A phenylalanine at the start of a helix is the landmark of this site on a BTB domain-containing protein from Glomeraceae. A long N-terminal loop leads up to it, and the surrounding surface mixes leucines with polar and charged side chains.

The target sequence, possibly one domain of the protein, is: MSVIQEIPAPYFVSLLHEEGSNYFNNKSHAFELKVEGLDRSFFVHLEYLTSQSTFFRDTLANVKEGDLVKIIVPSPETFEPIIEYLYFGNGDKWYDTMSPDNYNDVWENVQHLGLDEKARTICLAYYQNNLAIE

The binder is a 120-residue nanobody, numbered sequentially along its chain, that starts as: EVQLVESGGGLVQPGGSLTLSCAASGSTFSIYAMAWYRQAPGKKRELVAGIFRMGLALYMDSVKGRFTISRDNAKNSVYLQMNSLRAEDTAVYYCAALRFTSSLSVKIYWGQGTLVTVSS

Co-folded model of the target and the binder:
């Protein structure tokens, strides 16, 4: 008889981030993600996306290894740093890609992708440190 | 709703090998990430190895290079090949099926466990 338990997803996300260097841009066990408006595609791994994004969890339910998935995001030009963040969990590096000119675009992507609380907190910190009048 | 049955545990000498198997039923196997956990006497249950839906595998440091997790979606099964076994690998091993929920949580379904004893 199976016993059901629920635990917070951050435990598994931490494991993913520890292994990020082994899988980032690695085609093994991956599918291809094409973002409209970008000249490149990404080779990505299901759980790196679905564990950290409600958009990806909802849209990638039936994706198989080697599939091509095409998506539209509010800001293609600020998307790549988000993918890198999903693999490494390096909030400081992602923070450093933000600017007064692109912040709204980044935030629109974060909202569209339904990223987790940690990702949203990084964006809020940028706003408070750099854009808030007070 | 998913039911998990482990097998393959037993007594083995240090340096030996053992294959654990876990058969799943009662739900669509391919939607789950799968894992093996273990619990030694007096210790917390800890993750040993995980394998995601498309076959991406993760290992705790102490078993890297010695243990291999694999899955066969056609047979609704997950396996743990354990090589170069050590006394500290002695534990009850649990198969687990994991599914990310819409919240910040993971639903875990447990098997009943299979005992592995590494002893001379």
């Amino acid at each position: 008889m199976s016993v059901i338990q629920e635990i917070p997803a951050p435990y598994f996300v931490s494991l993913l981030h520890e292994e990020g260097s082994n899988y980032f841009n690695n085609k093994s066990h991956a599918f291809e993600l094409k973002v409209e408006g970008l000249d490149r595609s990404f080779f990505v791994h299901l759980e790196y996306l679905t564990s950290q994004s409600t958009f990806f969890r909802d849209t990638l339910a039936n994706v198989k290894e080697g599939d091509l998935v095409k998506i539209i995001v509010p800001s293609p030009e600020t998307f790549e740093p988000i993918i890198e963040y999903l693999y490494f969990g390096n909030g400081d590096k992602w923070y450093d890609t933000m600017s007064p000119d692109n912040y709204n675009d980044v935030w629109e992507n974060v909202q569209h992708l339904g990223l987790d609380e940690k990702a949203r907190t990084i964006c809020l910190a940028y706003y408070q440190n750099n854009l808030a009048i007070e | 709703e998913v039911q998990l049955v482990e097998s393959g545990g037993g007594l083995v000498q240090p340096g030996g090998s053992l294959t654990l198997s876990c058969a799943a039923s009662g739900s669509t196997f391919s939607i789950y990430a799968m894992a093996w956990y273990r619990q030694a006497p007096g210790k917390k249950r800890e993750l040993v190895a995980g394998i995601f839906r498309m076959g991406l595998a993760l290992y705790m440091d102490s078993v890297k290079g010695r243990f291999t997790i694999s899955r066969d979606n056609a047979k609704n099964s997950v396996y743990l090949q354990m090589n170069s076994l050590r006394a500290e690998d002695t534990a009850v091993y649990y198969c687990a099926a994991l599914r990310f929920t819409s919240s910040l949580s993971v639903k875990i379904y447990w098997g009943q466990g299979t005992l592995v004893t590494v002893s001379s």

All structures and binding outcomes here are computed, not measured.

With L104G, in the binder's CDR3, predicted binding comes out about equal to that of the starting design, which remains the baseline. That design cannot be placed reliably on the target, so its contacts are unknown. G104 forms a backbone hydrogen bond with target A9, an interaction that needs no side chain.

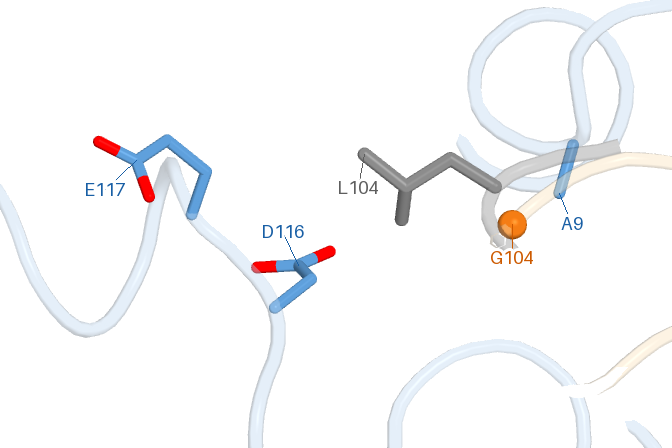
L104G is shown with target A9, D116 and E117, with the old side chain gray, the new residue orange and the target blue. Throughout, dashed lines are the polar contacts of just the one model drawn; some don't hold up in repeat predictions, and the text doesn't count them.

The F100D+S105N variant shows essentially unchanged binding in the prediction. CDR3 trades a ring for an acid and a hydroxyl for an amide, but the binder's placement stays uncertain, and neither change is kept.

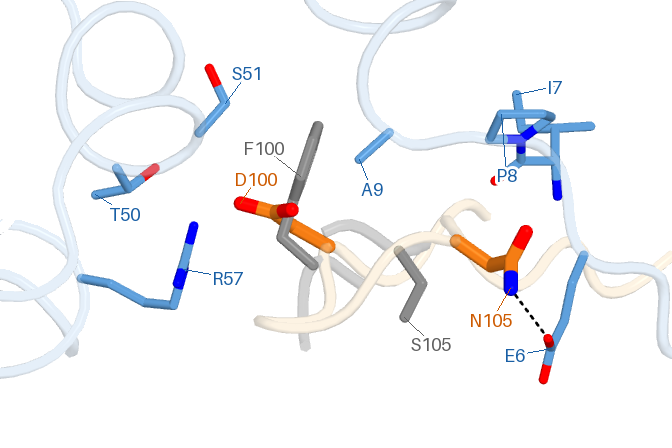
F100D+S105N is shown with target E6 to A9, T50, S51 and R57.

M54Q+S102Y weakens predicted affinity for the target. It makes CDR2 more polar and CDR3 bulkier, but there is no dependable complex to explain the loss.

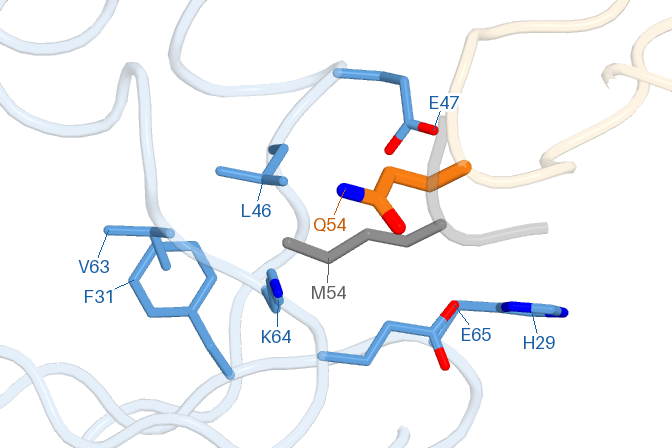
M54Q is shown with target H29, F31, L46 and V63 to E65.

With F52H+L98T, modelled binding comes out weaker than for the baseline. Both changes replace hydrophobic side chains with smaller, more polar ones, though again no contacts can be trusted.

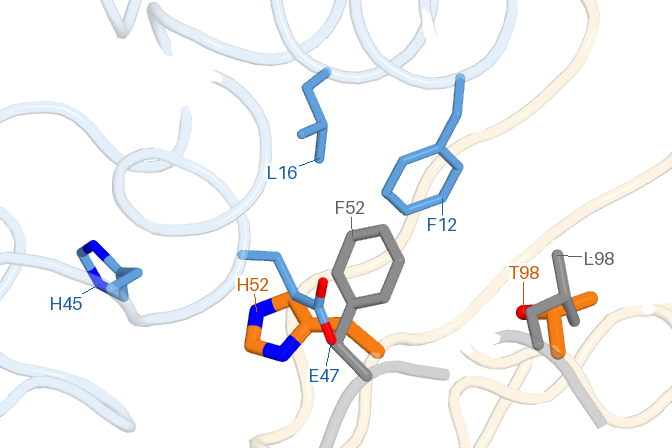
F52H+L98T is shown with target F12, L16, H45 and E47.

The M54G+L56I variant shows poorer predicted binding. CDR2 loses one side chain and alters the branching of another. The binding geometry is still unresolved, leaving the cause open, and the starting design remains the baseline.

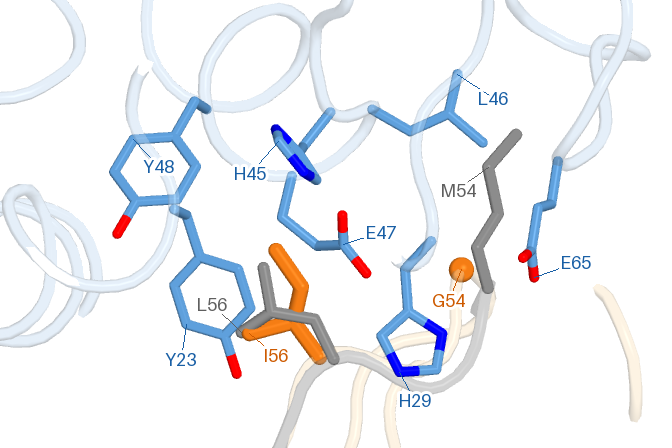
M54G+L56I is shown with target Y23, H29, H45 to Y48 and E65.

S105T improves predicted affinity and becomes the baseline. The binder now has a defined position, in which T105 hydrogen-bonds to target E6 and rests against E6, I7 and P8. Threonine keeps serine's hydroxyl and adds a methyl group, and its branched shape favors an extended backbone. Either feature may help CDR3 lie along the target's N-terminal loop.

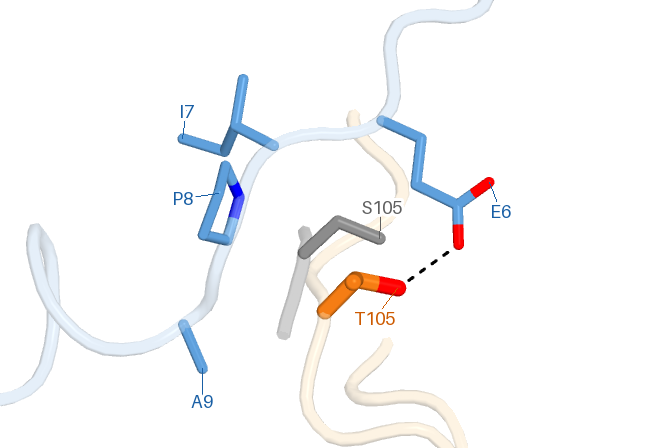
S105T is shown with target E6, I7, P8 and A9.

With F52L+M54F, computed binding comes out stronger, and both CDR2 changes are carried forward. F52 lies against target L16 and E47, whereas L52 meets F12 and E47. F54 retains methionine's backbone hydrogen bond to target H29 and its packing with H29, L46 and V63 to E65, although it no longer reaches F31.

Elsewhere, binder L47 and L56 gain contact with target L15 and H29 respectively, and binder L4 gains a backbone hydrogen bond to target S2. The smaller residue at 52 and the rigid ring at 54 may seat CDR2 better, but their contributions cannot be separated.

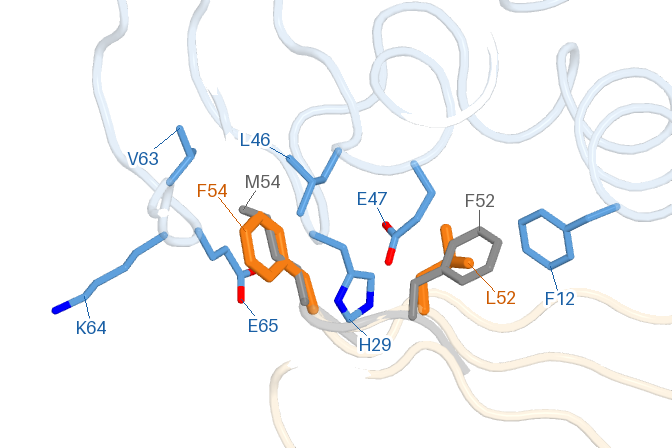
F52L+M54F is shown with target F12, H29, L46, E47 and V63 to E65.

The T101N+S102I+I108Q+Y109F variant shows poorer modelled binding and is dropped. Position 101 keeps its backbone hydrogen bond to target R57, 102 stays at the fringe, and 108 and 109 keep their contacts with target Q5, I7 and I4. N101 adds a hydrogen bond to target E6, while binder T105 stops packing against that residue. These small differences do not clearly explain the decline.

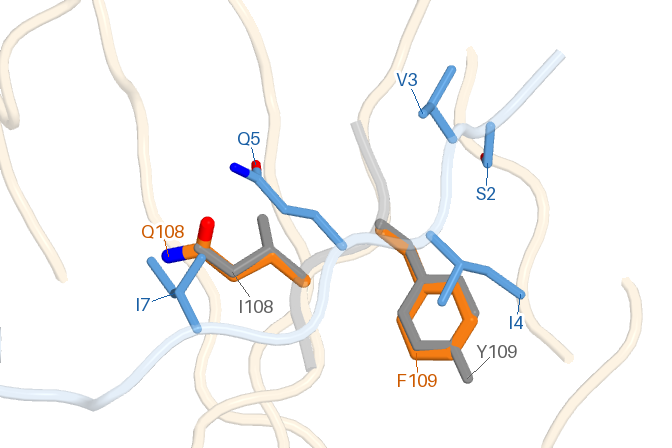
I108Q+Y109F is shown with target S2 to Q5 and I7.

L52A+F54S+L104G+I108F greatly weakens predicted affinity, so the baseline stands. In that baseline, L52 and F54 supply CDR2 packing, L104 sits against target Q52, S53, T54 and D116, and I108 against target I7. The variant has no reliable placement at all. Shrinking three packing side chains at once plausibly removes too much buried surface, although the larger residue at 108 may also contribute.

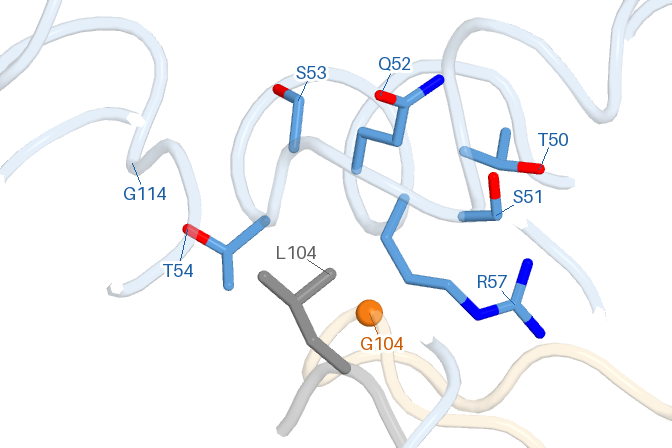
L104G, laid onto the baseline's pose, is shown with target T50 to T54, R57 and G114.

With S102D+L104F, predicted binding comes out far stronger, giving a new baseline. S102 only grazes target T54, R57 and D58, whereas D102 packs against R57 and forms a salt bridge with it, despite the nearby negative charge of D58. F104 preserves leucine's contacts, including the backbone bond to target A9, and also reaches target L115.

Binder R53 gains packing with target E47, while hydrogen bonds to target S2 and Y23 disappear, as does binder L58's contact with target L15. Charge pairing and a fuller fit around 104 probably outweigh these losses, though neither change is tested alone.

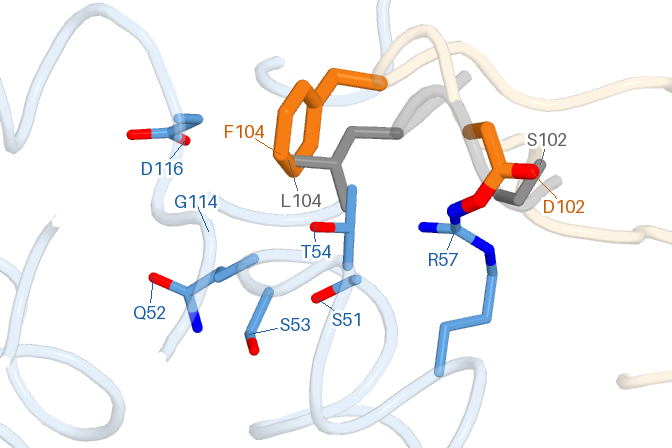
S102D+L104F is shown with target S51 to T54, R57, G114 and D116.

The F54L+I108D variant shows much poorer computed binding and is not kept. L54 holds the backbone bond to target H29, but its packing shrinks to L46 and K64. D108 loses the backbone bond to target Q5 and puts a charge against the hydrophobic target I7.

Binder T105 and W110 also lose contacts with the N-terminal loop, and new contacts with target A61, Y23 and L15 do not compensate. Both the thinner packing at 54 and the cost of stripping water from an aspartate are plausible causes.

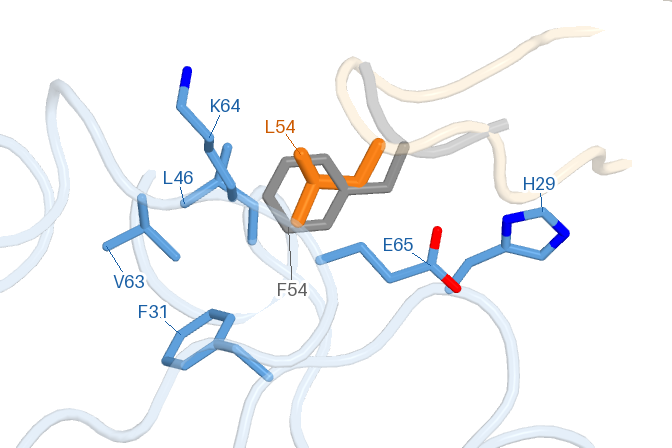
F54L is shown with target H29, F31, L46 and V63 to E65.

F54L+D102S+F104L+T105S sharply weakens expected affinity and is also discarded. L54 gives up packing with target H29 and V63, and S102 offers a backbone hydrogen bond to target R57 in place of the salt bridge. L104 loses target S53 and L115, while S105 loses target I7 and the hydrogen bond to E6. Hydrogen bonds appear elsewhere, to target S2, A61 and Y23, but they seem a poor substitute for close side-chain fit.

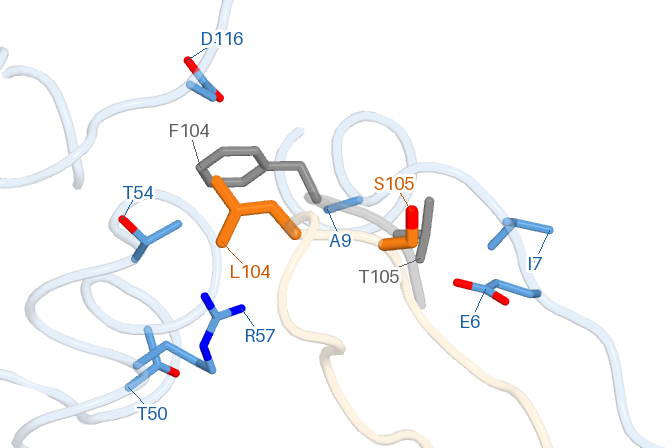
F104L+T105S is shown with target E6, I7, A9, T54, R57 and D116.

With L52I+G55T, modelled binding comes out far weaker, and the baseline is retained. There, L52 contacts target F12 and E47, and G55 just brushes target H29. The variant yields no trustworthy complex, so any explanation is tentative. Both new residues branch close to the backbone and may distort CDR2, especially if its turn needs glycine's flexibility.

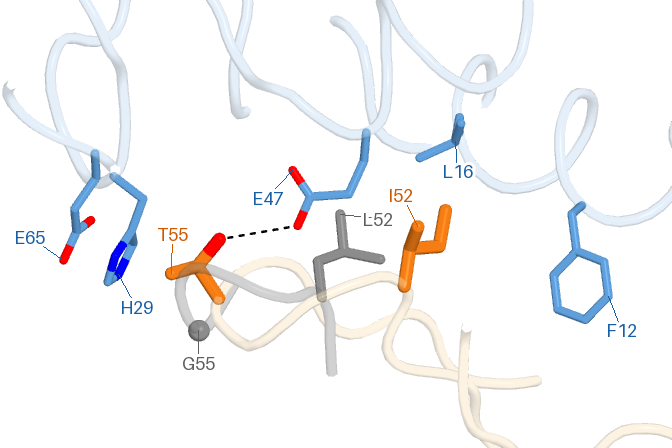
L52I+G55T is shown with target F12, L16, H29, E47 and E65.

The A57P+K107L+I108A+Y109N variant shows much better predicted binding, and all four changes are kept. A57 hardly meets target Y23, whereas the backbone of P57 hydrogen-bonds to it, perhaps helped by proline's rigidity. L107 packs against target E6, which lysine only skims, and N109 largely gives up tyrosine's contact with target I4.

Position 108 switches its backbone partner from target Q5 to I7. Meanwhile, binder F104 loses its bond to target A9, and T105 releases target E6, which suggests that CDR3 pairs with the N-terminal loop in a new register. Binder Y37 now hydrogen-bonds to and packs with target A9, and binder A33 meets target E47. The gain may come from this whole rearrangement, and no single change can claim it.

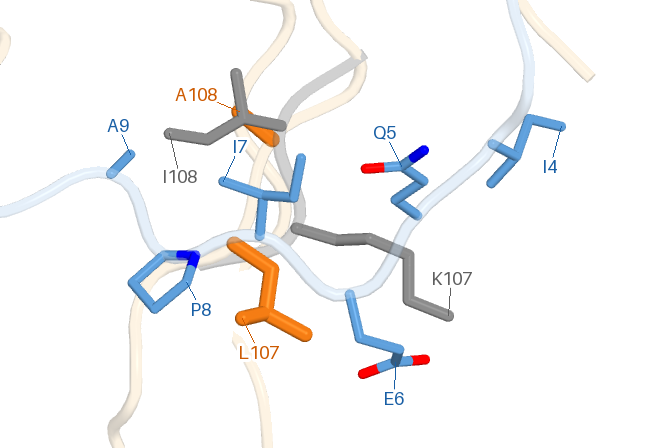
K107L+I108A is shown with target I4 to A9.

L56R weakens predicted affinity and is not retained. L56 lies against target Y23, H29 and H45. Arginine keeps Y23 and H29, exchanges H45 for S28 and hydrogen-bonds to the backbone of target N22. Binder F54 and F100 gain contact with target A30 and T50 respectively, but binder L52 comes away from target F12 and L16. The added contacts apparently do not repay the lost hydrophobic packing.

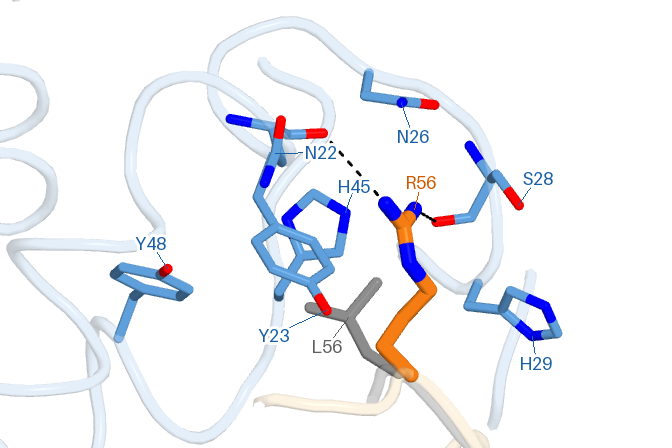
L56R is shown with target N22, Y23, S28, H29 and H45.

The best design overall is F52L+M54F+A57P+S102D+L104F+S105T+K107L+I108A+Y109N. It has a confidently modelled interface and is predicted to bind far better than the starting design.

Its sequence is: EVQLVESGGGLVQPGGSLTLSCAASGSTFSIYAMAWYRQAPGKKRELVAGILRFGLPLYMDSVKGRFTISRDNAKNSVYLQMNSLRAEDTAVYYCAALRFTDSFTVLANWGQGTLVTVSS

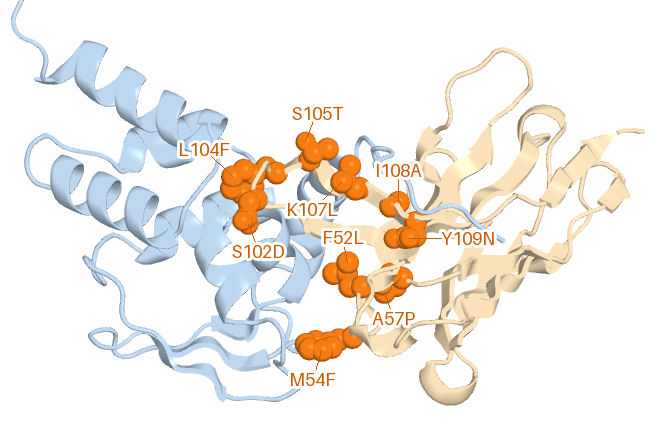
The whole final complex is shown with the target pale blue, the binder pale orange and the side chains that differ from the start as orange spheres.

Against this target, the predictions favor hydrophobic packing bordered by backbone pairing and salt bridges. Binder L47, L52, L58, L98 and F100 gather around target F12. In CDR2, the preferred combination has leucine at 52, an aromatic ring at 54 against target H29, L46 and V63, glycine at 55, leucine at 56 and proline at 57. In CDR3, it has an acid at 102 facing target R57, a phenylalanine at 104 reaching target L115, and threonine at 105. The backbones of binder V106 and A108 pair with target A9 and I7, so a small side chain suffices at 108. The framework adds Y37 and W110 along the same target loop, and a salt bridge from binder K64 to target E19.

The predictions disfavor arginine at binder position 56. They also count against smaller side chains at 54, polar or acidic ones at 108, and isoleucine at 52 together with threonine at 55, although these warnings rest on combined changes and are less certain for any one position.